# Designing an antibody Fv against a TPRKB-like subunit

The target is the EKC/KEOPS complex subunit TPRKB-like protein from Ditrysia.

Target sequence: MVSTTQPKYQIIELDPDTNTKLKLYLFKNVQNVEMIRDNIIHGVWKCTGIKPGLIIDPFQVAVAANKAVLDEKRDAMVTRSVYTEILYNLSATKNISQSLLKFGIHKDMHILFCFLVTEDQDTSSEIIPKIEGEMCSMKDLSKFTSFEETKHVYKLNHLKGNERLLDLIVSKMATKAFVTH

Starting Fv, numbered sequentially along each chain: VH: QVQLQESGPGLVKPSETLSLTCTVSGGSMSNYRLSWIRQPPGKGLEWIGYILLLEFPYYNPSLKSRVTISVDTAKNQFSLNLNSVTAADTAVYYCARIPDVLLVSRDDPDNMTVWGQGTPVTVSS VL: DIVMTQSPLSLPVTPGEPASMSCRSSQSLVRSDGKTMLDWYLQKPGQSPQLLIYLASNRASGVSDRFSGSGSGTNFTLKISRVEAEDVGVYYCMQSPGPTITFGPGTKVDIK

A model of the two together, with the target as the first chain:
Amino acid sequence: MVSTTQPKYQIIELDPDTNTKLKLYLFKNVQNVEMIRDNIIHGVWKCTGIKPGLIIDPFQVAVAANKAVLDEKRDAMVTRSVYTEILYNLSATKNISQSLLKFGIHKDMHILFCFLVTEDQDTSSEIIPKIEGEMCSMKDLSKFTSFEETKHVYKLNHLKGNERLLDLIVSKMATKAFVTH
Amino acid sequence: QVQLQESGPGLVKPSETLSLTCTVSGGSMSNYRLSWIRQPPGKGLEWIGYILLLEFPYYNPSLKSRVTISVDTAKNQFSLNLNSVTAADTAVYYCARIPDVLLVSRDDPDNMTVWGQGTPVTVSS
Amino acid sequence: DIVMTQSPLSLPVTPGEPASMSCRSSQSLVRSDGKTMLDWYLQKPGQSPQLLIYLASNRASGVSDRFSGSGSGTNFTLKISRVEAEDVGVYYCMQSPGPTITFGPGTKVDIK
Repeated sequence: MVSTTQPKYQIIELDPDTNTKLKLYLFKNVQNVEMIRDNIIHGVWKCTGIKPGLIIDPFQVAVAANKAVLDEKRDAMVTRSVYTEILYNLSATKNISQSLLKFGIHKDMHILFCFLVTEDQDTSSEIIPKIEGEMCSMKDLSKFTSFEETKHVYKLNHLKGNERLLDLIVSKMATKAFVTH
Repeated sequence: QVQLQESGPGLVKPSETLSLTCTVSGGSMSNYRLSWIRQPPGKGLEWIGYILLLEFPYYNPSLKSRVTISVDTAKNQFSLNLNSVTAADTAVYYCARIPDVLLVSRDDPDNMTVWGQGTPVTVSS
Repeated sequence: DIVMTQSPLSLPVTPGEPASMSCRSSQSLVRSDGKTMLDWYLQKPGQSPQLLIYLASNRASGVSDRFSGSGSGTNFTLKISRVEAEDVGVYYCMQSPGPTITFGPGTKVDIK
């Protein structure tokens, strides 16, 4: 008897030239958030911790991560770590600290983890077992999204529905180079 | 060029709270470890704590129960509160802006570590 | 907690001659990105500390090329190729790979 199960994490292929995959894990009711945050902020853990409430679709993270990996390769990053750069790229502003505070975890009970996986490196196997929380299927991401807060953060409060929201968010992220601050 | 200046009372009574403020001029606080360090008379440097990204404090474990570091972004200042002081807290207190290696390049001269001049604090009746 | 030690604690020097001092940490100061989180400071008499060397081996802006830092992991050395009278003071190493900062006890450099 063979049983198949779908993994709770999601893998997204980035630009083929990067040889990098984005690996996403969603956790709820995390009890050790401050230890996790401190390890990420000080670069002990090679991953990104994202507030899931501000993410409406994995594509939003894939866009940010792909740009970060390409910019690392081109020595064109704004921040000094590809994992910090992902948070910066999620933001519609050019303020580094504001971007990190808005999208990065603080005392959040729910965490979207982002790993950059290559042939030689996948740190998720080492880090994920240390998370004291409940792993969720990535299919459940929208249950954690705050559409109102997300619209506010991207200055899209005027939208009546959510059907164009992802495209507009990605547009705001892509055009940030023209923002004065 | 970035300059830091400590301010606050030079004399504090035992059991009271020591409160100091560091004013940052000519530069940003946002991407730095905004730090407090002290030096008792004739002794070495002791790290007290820092605040990172204006939000995340980290304290010396030996002082953690008595220390608070806070930020006033409108005034471009950060502050130290040390509760329940004793004569052992007599020292010169320095503030410093230390670059965070993940946020800014340490090779850029504009990001180099800057110390204040130091302010002597005596804890005495 | 990372314990920092320095040797010697007192270093008498002769102007014009080389000088060397060491710093040791109880744990590796190398981060996962390969950066070695060890800085050297000089505190001249009556002054606040000033940065000499960052990330183990890089001279800070405006620091004489007479100063050089080396080492990795847990053992670090600061060298002065030709001592000058203005080099007198206390030299501190500082570690910062994690959330806490620790200074070494200092090496006091004085003219013989």

All structures and binding effects described here are computed predictions, and none has been measured.

## VH N31S and VL K35Y

Would this mutant be a stronger or a weaker candidate for binding the target?

Result: Stronger, by prediction, and both mutations are kept.

In CDR-H1, VH Asn31 only grazes target Ile96 and Ser97, whereas the shorter serine hydrogen-bonds to Ser97. In CDR-L1, VL Lys35 has no steady partner, while tyrosine packs on target Arg80. An aromatic ring plausibly suits that arginine better than another positive charge does. VH Arg106 also gains a salt bridge to target Asp75, though a few other contacts lapse. The two mutations cannot be credited separately.

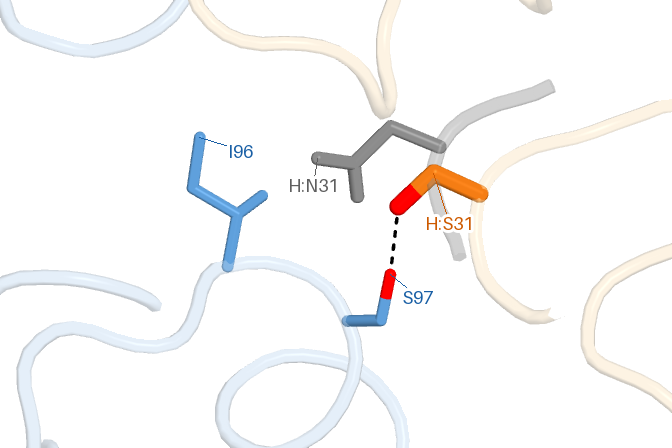
VH N31S beside target Ile96 and Ser97, with the old side chain gray, the new one orange and target residues blue. The close-ups each come from a single predicted structure, whose polar contacts are dashed; a bond that most other predictions lack is treated as absent in the text.

## VH R106H and VL Y35Q

How does this mutant bind compared with the best design so far?

Result: It is predicted to bind more weakly, so it is set aside.

In CDR-H3, VH Arg106 forms the salt bridge with target Asp75, lies along Met77 to Arg80 and bonds backbone to backbone with Val78. Histidine, shorter and mostly neutral, keeps no steady contact. Glutamine at VL 35 likewise loses the packing on target Arg80. Both mutations loosen the hold on the same loop, and either could account for the decline.

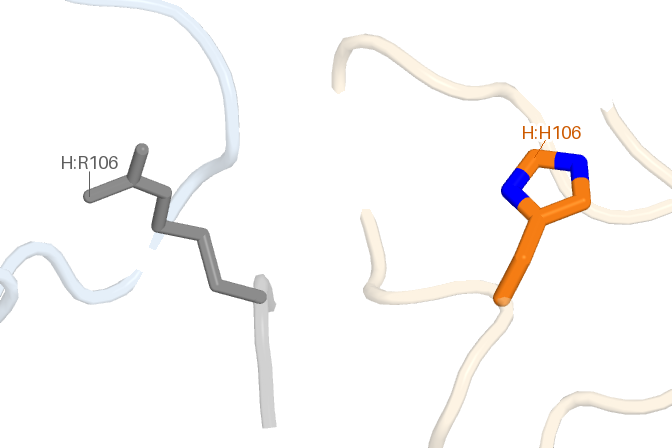
VH R106H, with the old binder laid onto the new pose and no target residue close enough to draw.

## VH L53W and VH E55D

Would you expect these mutations to help the binder engage the target?

Result: No, they should hinder engagement severely, and neither is kept.

In CDR-H2, VH Leu53 packs on target Leu101, and VH Glu55 just brushes target His106. The mutant has no reliable pose, so its contacts cannot be read. Tryptophan may be too bulky against the target helix, though the shorter aspartate could also contribute.

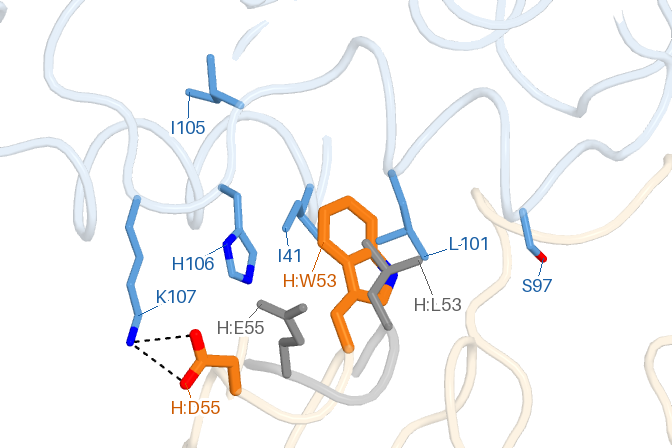
VH L53W and E55D with target Ile41, Ser97, Leu101, Ile105, His106 and Lys107.

## VH L53Y and VH Y58S

What do these mutations do to the bound state?

Result: The modelled bound state is greatly destabilised, and the pair is dropped.

A large ring again replaces the leucine that meets target Leu101. Meanwhile, serine removes the CDR-H2 ring of VH Tyr58, which packs on target Asp38 and His42 and hydrogen-bonds to Asp38. Serine keeps a hydroxyl but probably lacks the reach. No dependable pose emerges, and either change could be responsible.

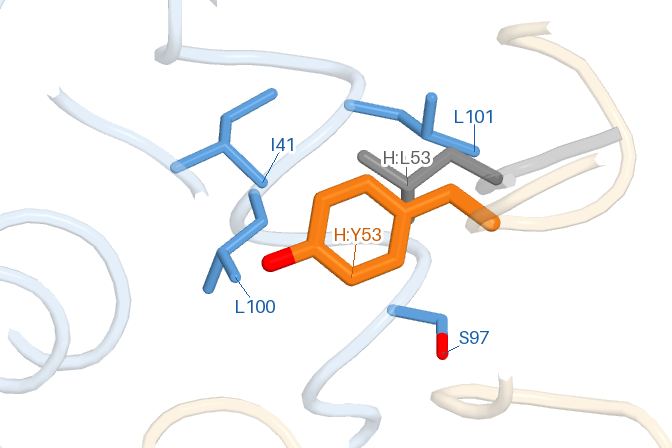
VH L53Y with target Ile41, Ser97, Leu100 and Leu101.

## VH L53A

Does alanine here make a stronger or a weaker candidate?

Result: Far weaker, the prediction says, so leucine stays.

This mutation alone is enough to leave the pose uncertain. A methyl group presumably cannot replace leucine's packing on target Leu101. Together with the two aromatic mutants, this suggests a site that needs a medium-sized aliphatic side chain.

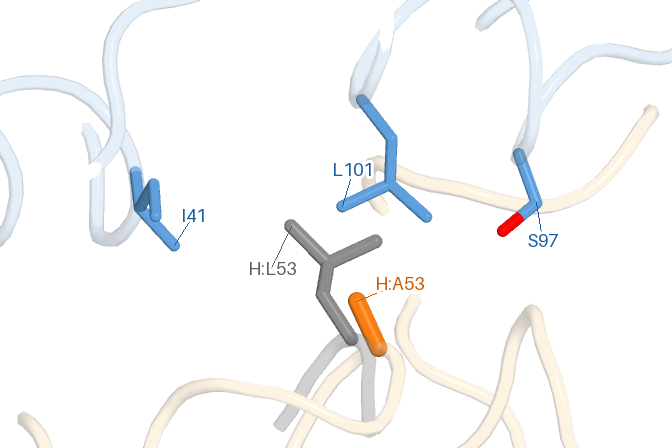
VH L53A with target Ile41, Ser97 and Leu101.

## VH S31R and VH F56L

How does binding compare with that of the best design so far?

Result: Predicted binding is much weaker, and both mutations are discarded.

VH Ser31 hydrogen-bonds to target Ser97, while VH Phe56 in CDR-H2 packs on target Arg37, Ile41 and His106. Arginine may crowd the first site, and leucine offers less surface to the second. Without a trustworthy pose for the mutant, both explanations remain guesses.

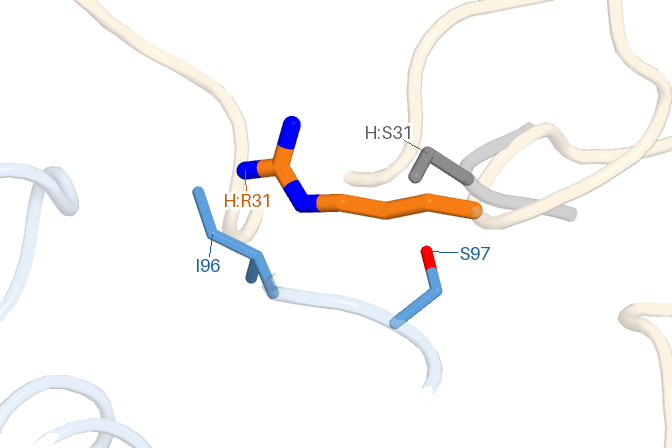
VH S31R near target Ile96 and Ser97, with the mutant laid onto the earlier design's pose.

## VH Y50I and VH V104M

Should this pair help the binder engage the target?

Result: No, it is expected to hinder engagement greatly and is not retained.

VH Tyr50 in CDR-H2 hydrogen-bonds to target His42. Isoleucine has no hydroxyl and makes no steady contact. In CDR-H3, methionine packs on target Arg80, where VH Val104 only skims Arg80 and Ile96. Losing the tyrosine is the likelier cause, although it is not tested alone.

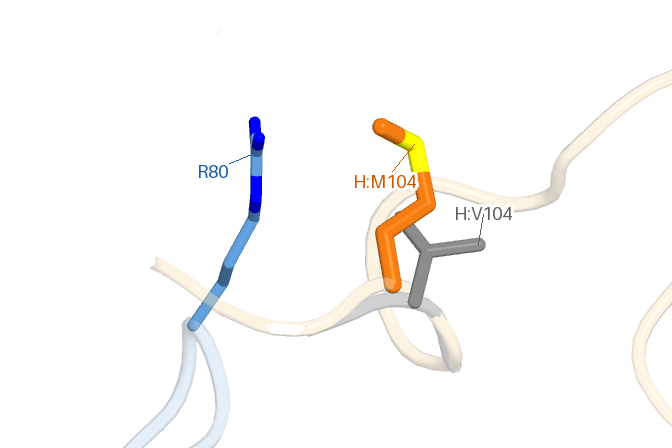
VH V104M beside target Arg80.

## VL P97F

How would you characterise this mutation's effect on the bound state?

Result: The bound state is predicted to be stabilised, and phenylalanine is carried forward.

In CDR-L3, VL Pro97 lightly touches target His42, and phenylalanine touches Val44 just as lightly. That alone explains little. Elsewhere, the VH Ser30 backbone and VH Leu53 engage target Ser97, and VH Asn111 hydrogen-bonds to target Arg80, while VH Leu103 leaves target Leu100. Replacing the rigid proline may let the Fv settle differently.

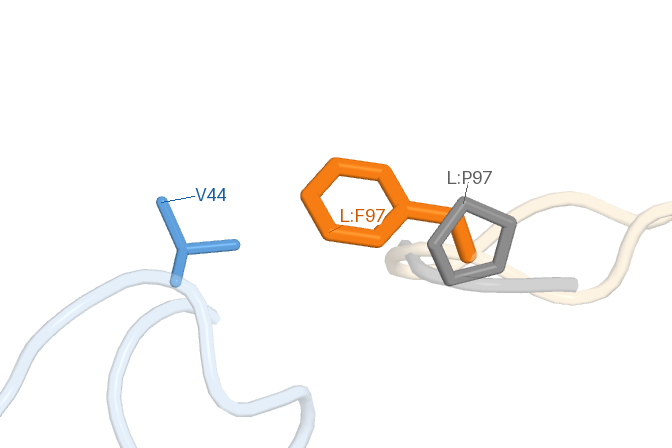
VL P97F beside target Val44.

## VH F56L and VH S105G

Is this mutant a stronger or a weaker candidate?

Result: Much weaker in the model, so it goes no further.

Leucine again removes the ring lying against target Arg37, Ile41 and His106. VH Ser105 sits loosely by target Val78, Arg80 and Ile96, and glycine could make CDR-H3 too flexible. The mutant cannot be placed with confidence, and neither mutation can be singled out.

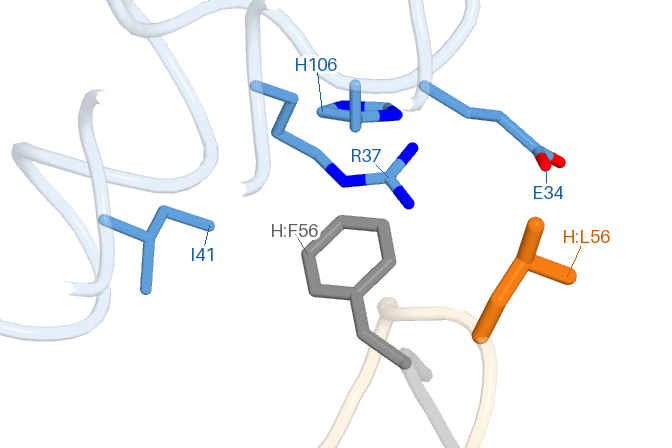
VH F56L with target Glu34, Arg37, Ile41 and His106, the mutant laid onto the earlier design's pose.

## VH D100Q

How tightly does this mutant bind relative to the best design so far?

Result: It is computed to bind far more weakly, so aspartate stays.

VH Asp100 in CDR-H3 has no steady target contact, while glutamine brushes target Ile41 and His42. Some packing is gained elsewhere, but hydrogen bonds from VH Asn111 to target Arg80 and from VL Arg31 to the target His42 backbone disappear. These shifts hardly explain so large a drop. The aspartate may help shape its own loop.

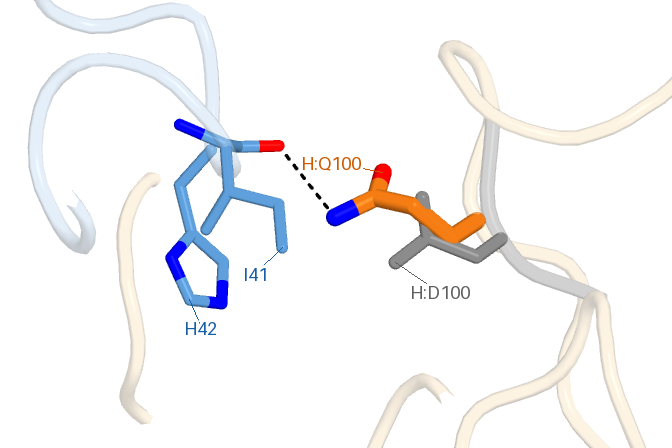
VH D100Q near target Ile41 and His42.

## VH P57K and VH V104L

Would you expect these changes to aid engagement?

Result: Yes, they should help, and both join the best design so far.

Neither proline nor lysine at VH 57, in CDR-H2, contacts the target steadily. Both valine and leucine at VH 104 pack on target Arg80. The differences lie nearby: VH Leu102 packs on target Thr84, the VH Ser105 backbone bonds to target Arg80, and VH Arg106 bonds to the target Asp75 backbone. Arg106 gives up some packing, and the VH Asn111 bond is lost. CDR-H3 seems to reseat, though either mutation could be behind the gain.

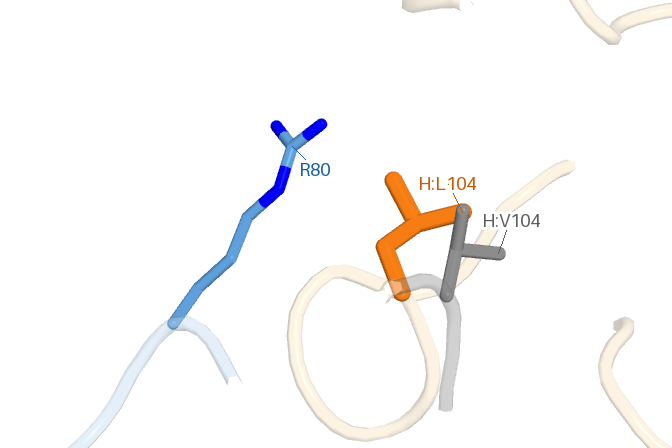
VH V104L beside target Arg80.

## VH V101Y

What is the impact on the bound state?

Result: The predicted bound state is essentially unaltered, and valine is retained.

Valine and tyrosine at this CDR-H3 position both only graze target Arg80, so the ring finds little to do. New contacts, including VH Leu53 on target Ile41, perhaps offset the loss of VH Leu102 packing on target Thr84 and Leu100.

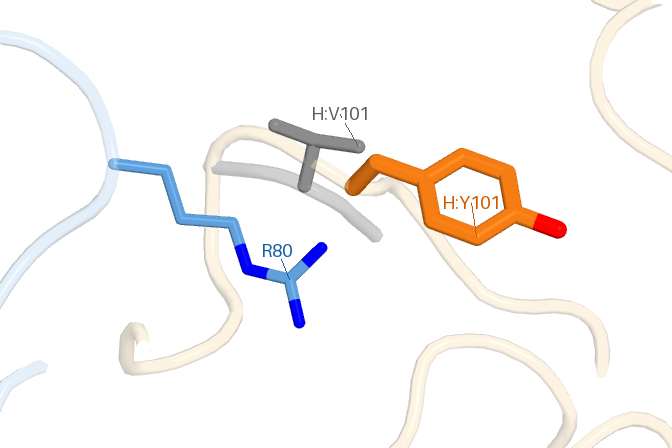
VH V101Y near target Arg80.

## VH F56L and VH D100Q

Do these mutations together give a stronger or a weaker candidate?

Result: Weaker, according to the prediction, and neither is adopted.

VH Phe56 now spans target Arg37, Ile41, Leu101 and His106. Leucine keeps Arg37 and His106 but loses the two hydrophobic partners, suggesting that the ring's breadth matters. VH Gln100 again brushes target Ile41 and His42. The decline is milder than for D100Q alone, but the parent design has changed, so this does not show that one mutation rescues the other.

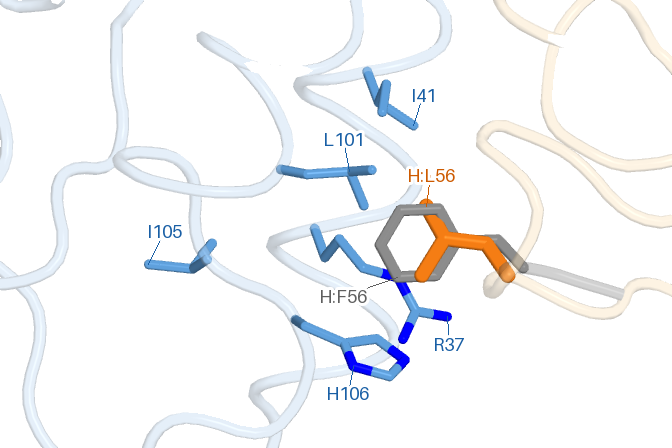
VH F56L with target Arg37, Ile41, Leu101, Ile105 and His106.

## VL R31N

How does this mutant's binding compare with that of the best design so far?

Result: It is predicted to bind more tightly, and asparagine is kept.

In CDR-L1, VL Arg31 hydrogen-bonds to the target His42 backbone and packs on Gly43, whereas asparagine scarcely touches either. Its neighbour VL Ser32, however, gains hydrogen bonds with target Trp45 and Lys46. VH Leu102 also shifts onto target His42, leaving Ile41, Thr84 and Leu100. A smaller, neutral residue may let CDR-L1 sit better against this lysine-bearing loop.

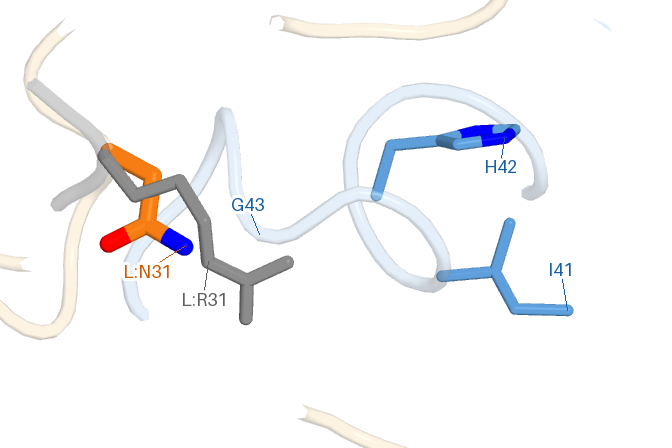
VL R31N with target Ile41, His42 and Gly43.

## VH S31T

Should threonine here help the binder engage the target?

Result: No, predicted engagement is about the same, so serine stays.

The serine's hydrogen bond to target Ser97 gives way to a faint touch, and VH Ser105 stops packing on target Val78. This hydrogen bond therefore appears dispensable, at least when the replacement is small and polar.

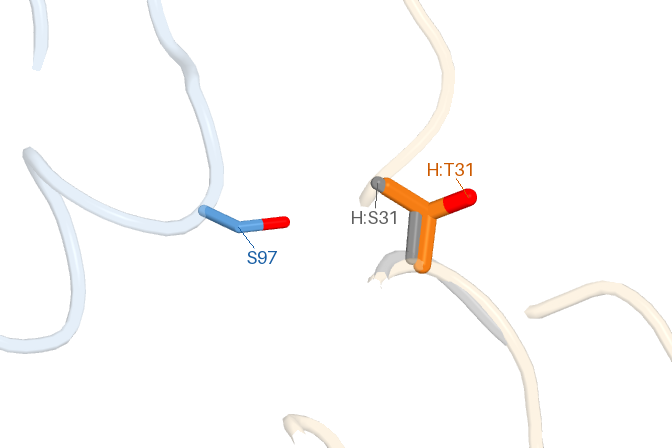
VH S31T beside target Ser97.

## VL G98P

How does this mutation affect the bound state?

Result: The computed bound state is destabilised, and glycine remains.

In CDR-L3, VL Gly98 skims target His42 and Val44. Proline packs on His42, and VL Asp33 gains a salt bridge to target Lys46. However, VH Leu102 leaves His42, and the bonds from VH Glu55 to target His106 and between the VL Ser32 and target Gly43 backbones are lost. Proline may displace a better partner for His42 or constrain the loop.

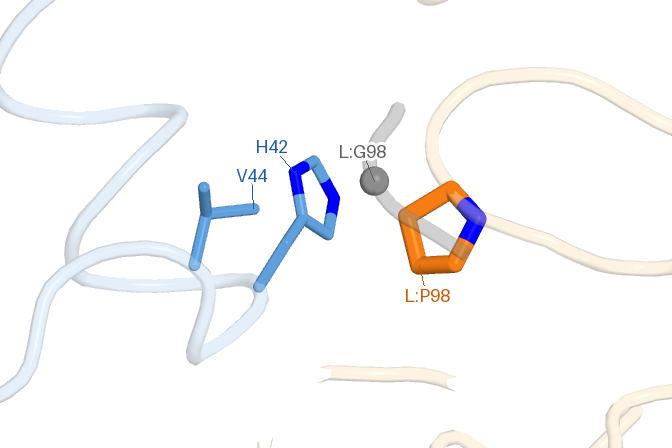
VL G98P with target His42 and Val44.

## The final design

The best design overall carries VH N31S, P57K and V104L with VL R31N, K35Y and P97F. It is predicted to bind far better than the starting Fv, with a confidently modelled interface.

Final sequence: VH: QVQLQESGPGLVKPSETLSLTCTVSGGSMSSYRLSWIRQPPGKGLEWIGYILLLEFKYYNPSLKSRVTISVDTAKNQFSLNLNSVTAADTAVYYCARIPDVLLLSRDDPDNMTVWGQGTPVTVSS VL: DIVMTQSPLSLPVTPGEPASMSCRSSQSLVNSDGYTMLDWYLQKPGQSPQLLIYLASNRASGVSDRFSGSGSGTNFTLKISRVEAEDVGVYYCMQSFGPTITFGPGTKVDIK

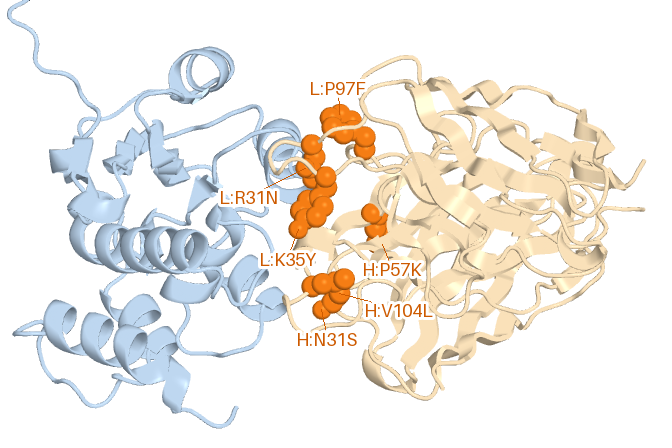
The final complex, with the target pale blue, the binder pale orange and side chains that differ from the start as orange spheres.

## What this target wants from a binder

On the target surface formed by Arg37, Ile41, Leu101 and His106, the predictions favor a medium aliphatic residue at VH 53 and a broad aromatic ring at VH 56. Target Asp38 and His42 suit tyrosines at VH 58 and VH 50, which combine reach with hydrogen bonding. Target Ser97 accepts a small polar residue at VH 31.

Along the target's Asp75 to Ser81 stretch, the models favor a long positive side chain at VH 106 to pair with Asp75. Target Arg80 is met by VH Leu104, a salt bridge from VH Asp110 and a hydrogen bond from VL Tyr35 to its backbone. At target Gly43 to Lys46, they favor asparagine over arginine at VL 31, hydrogen bonding from VL Ser32, and VL Phe97 against Val44.

The clearest changes to avoid, each tested alone, are shrinking VH Leu53 to alanine, replacing VH Asp100 with glutamine and putting proline at VL 98. Aromatics at VH 53 and losses of VH Tyr50, Phe56, Tyr58 or Arg106 also fare poorly in the predictions, though only ever alongside a second mutation.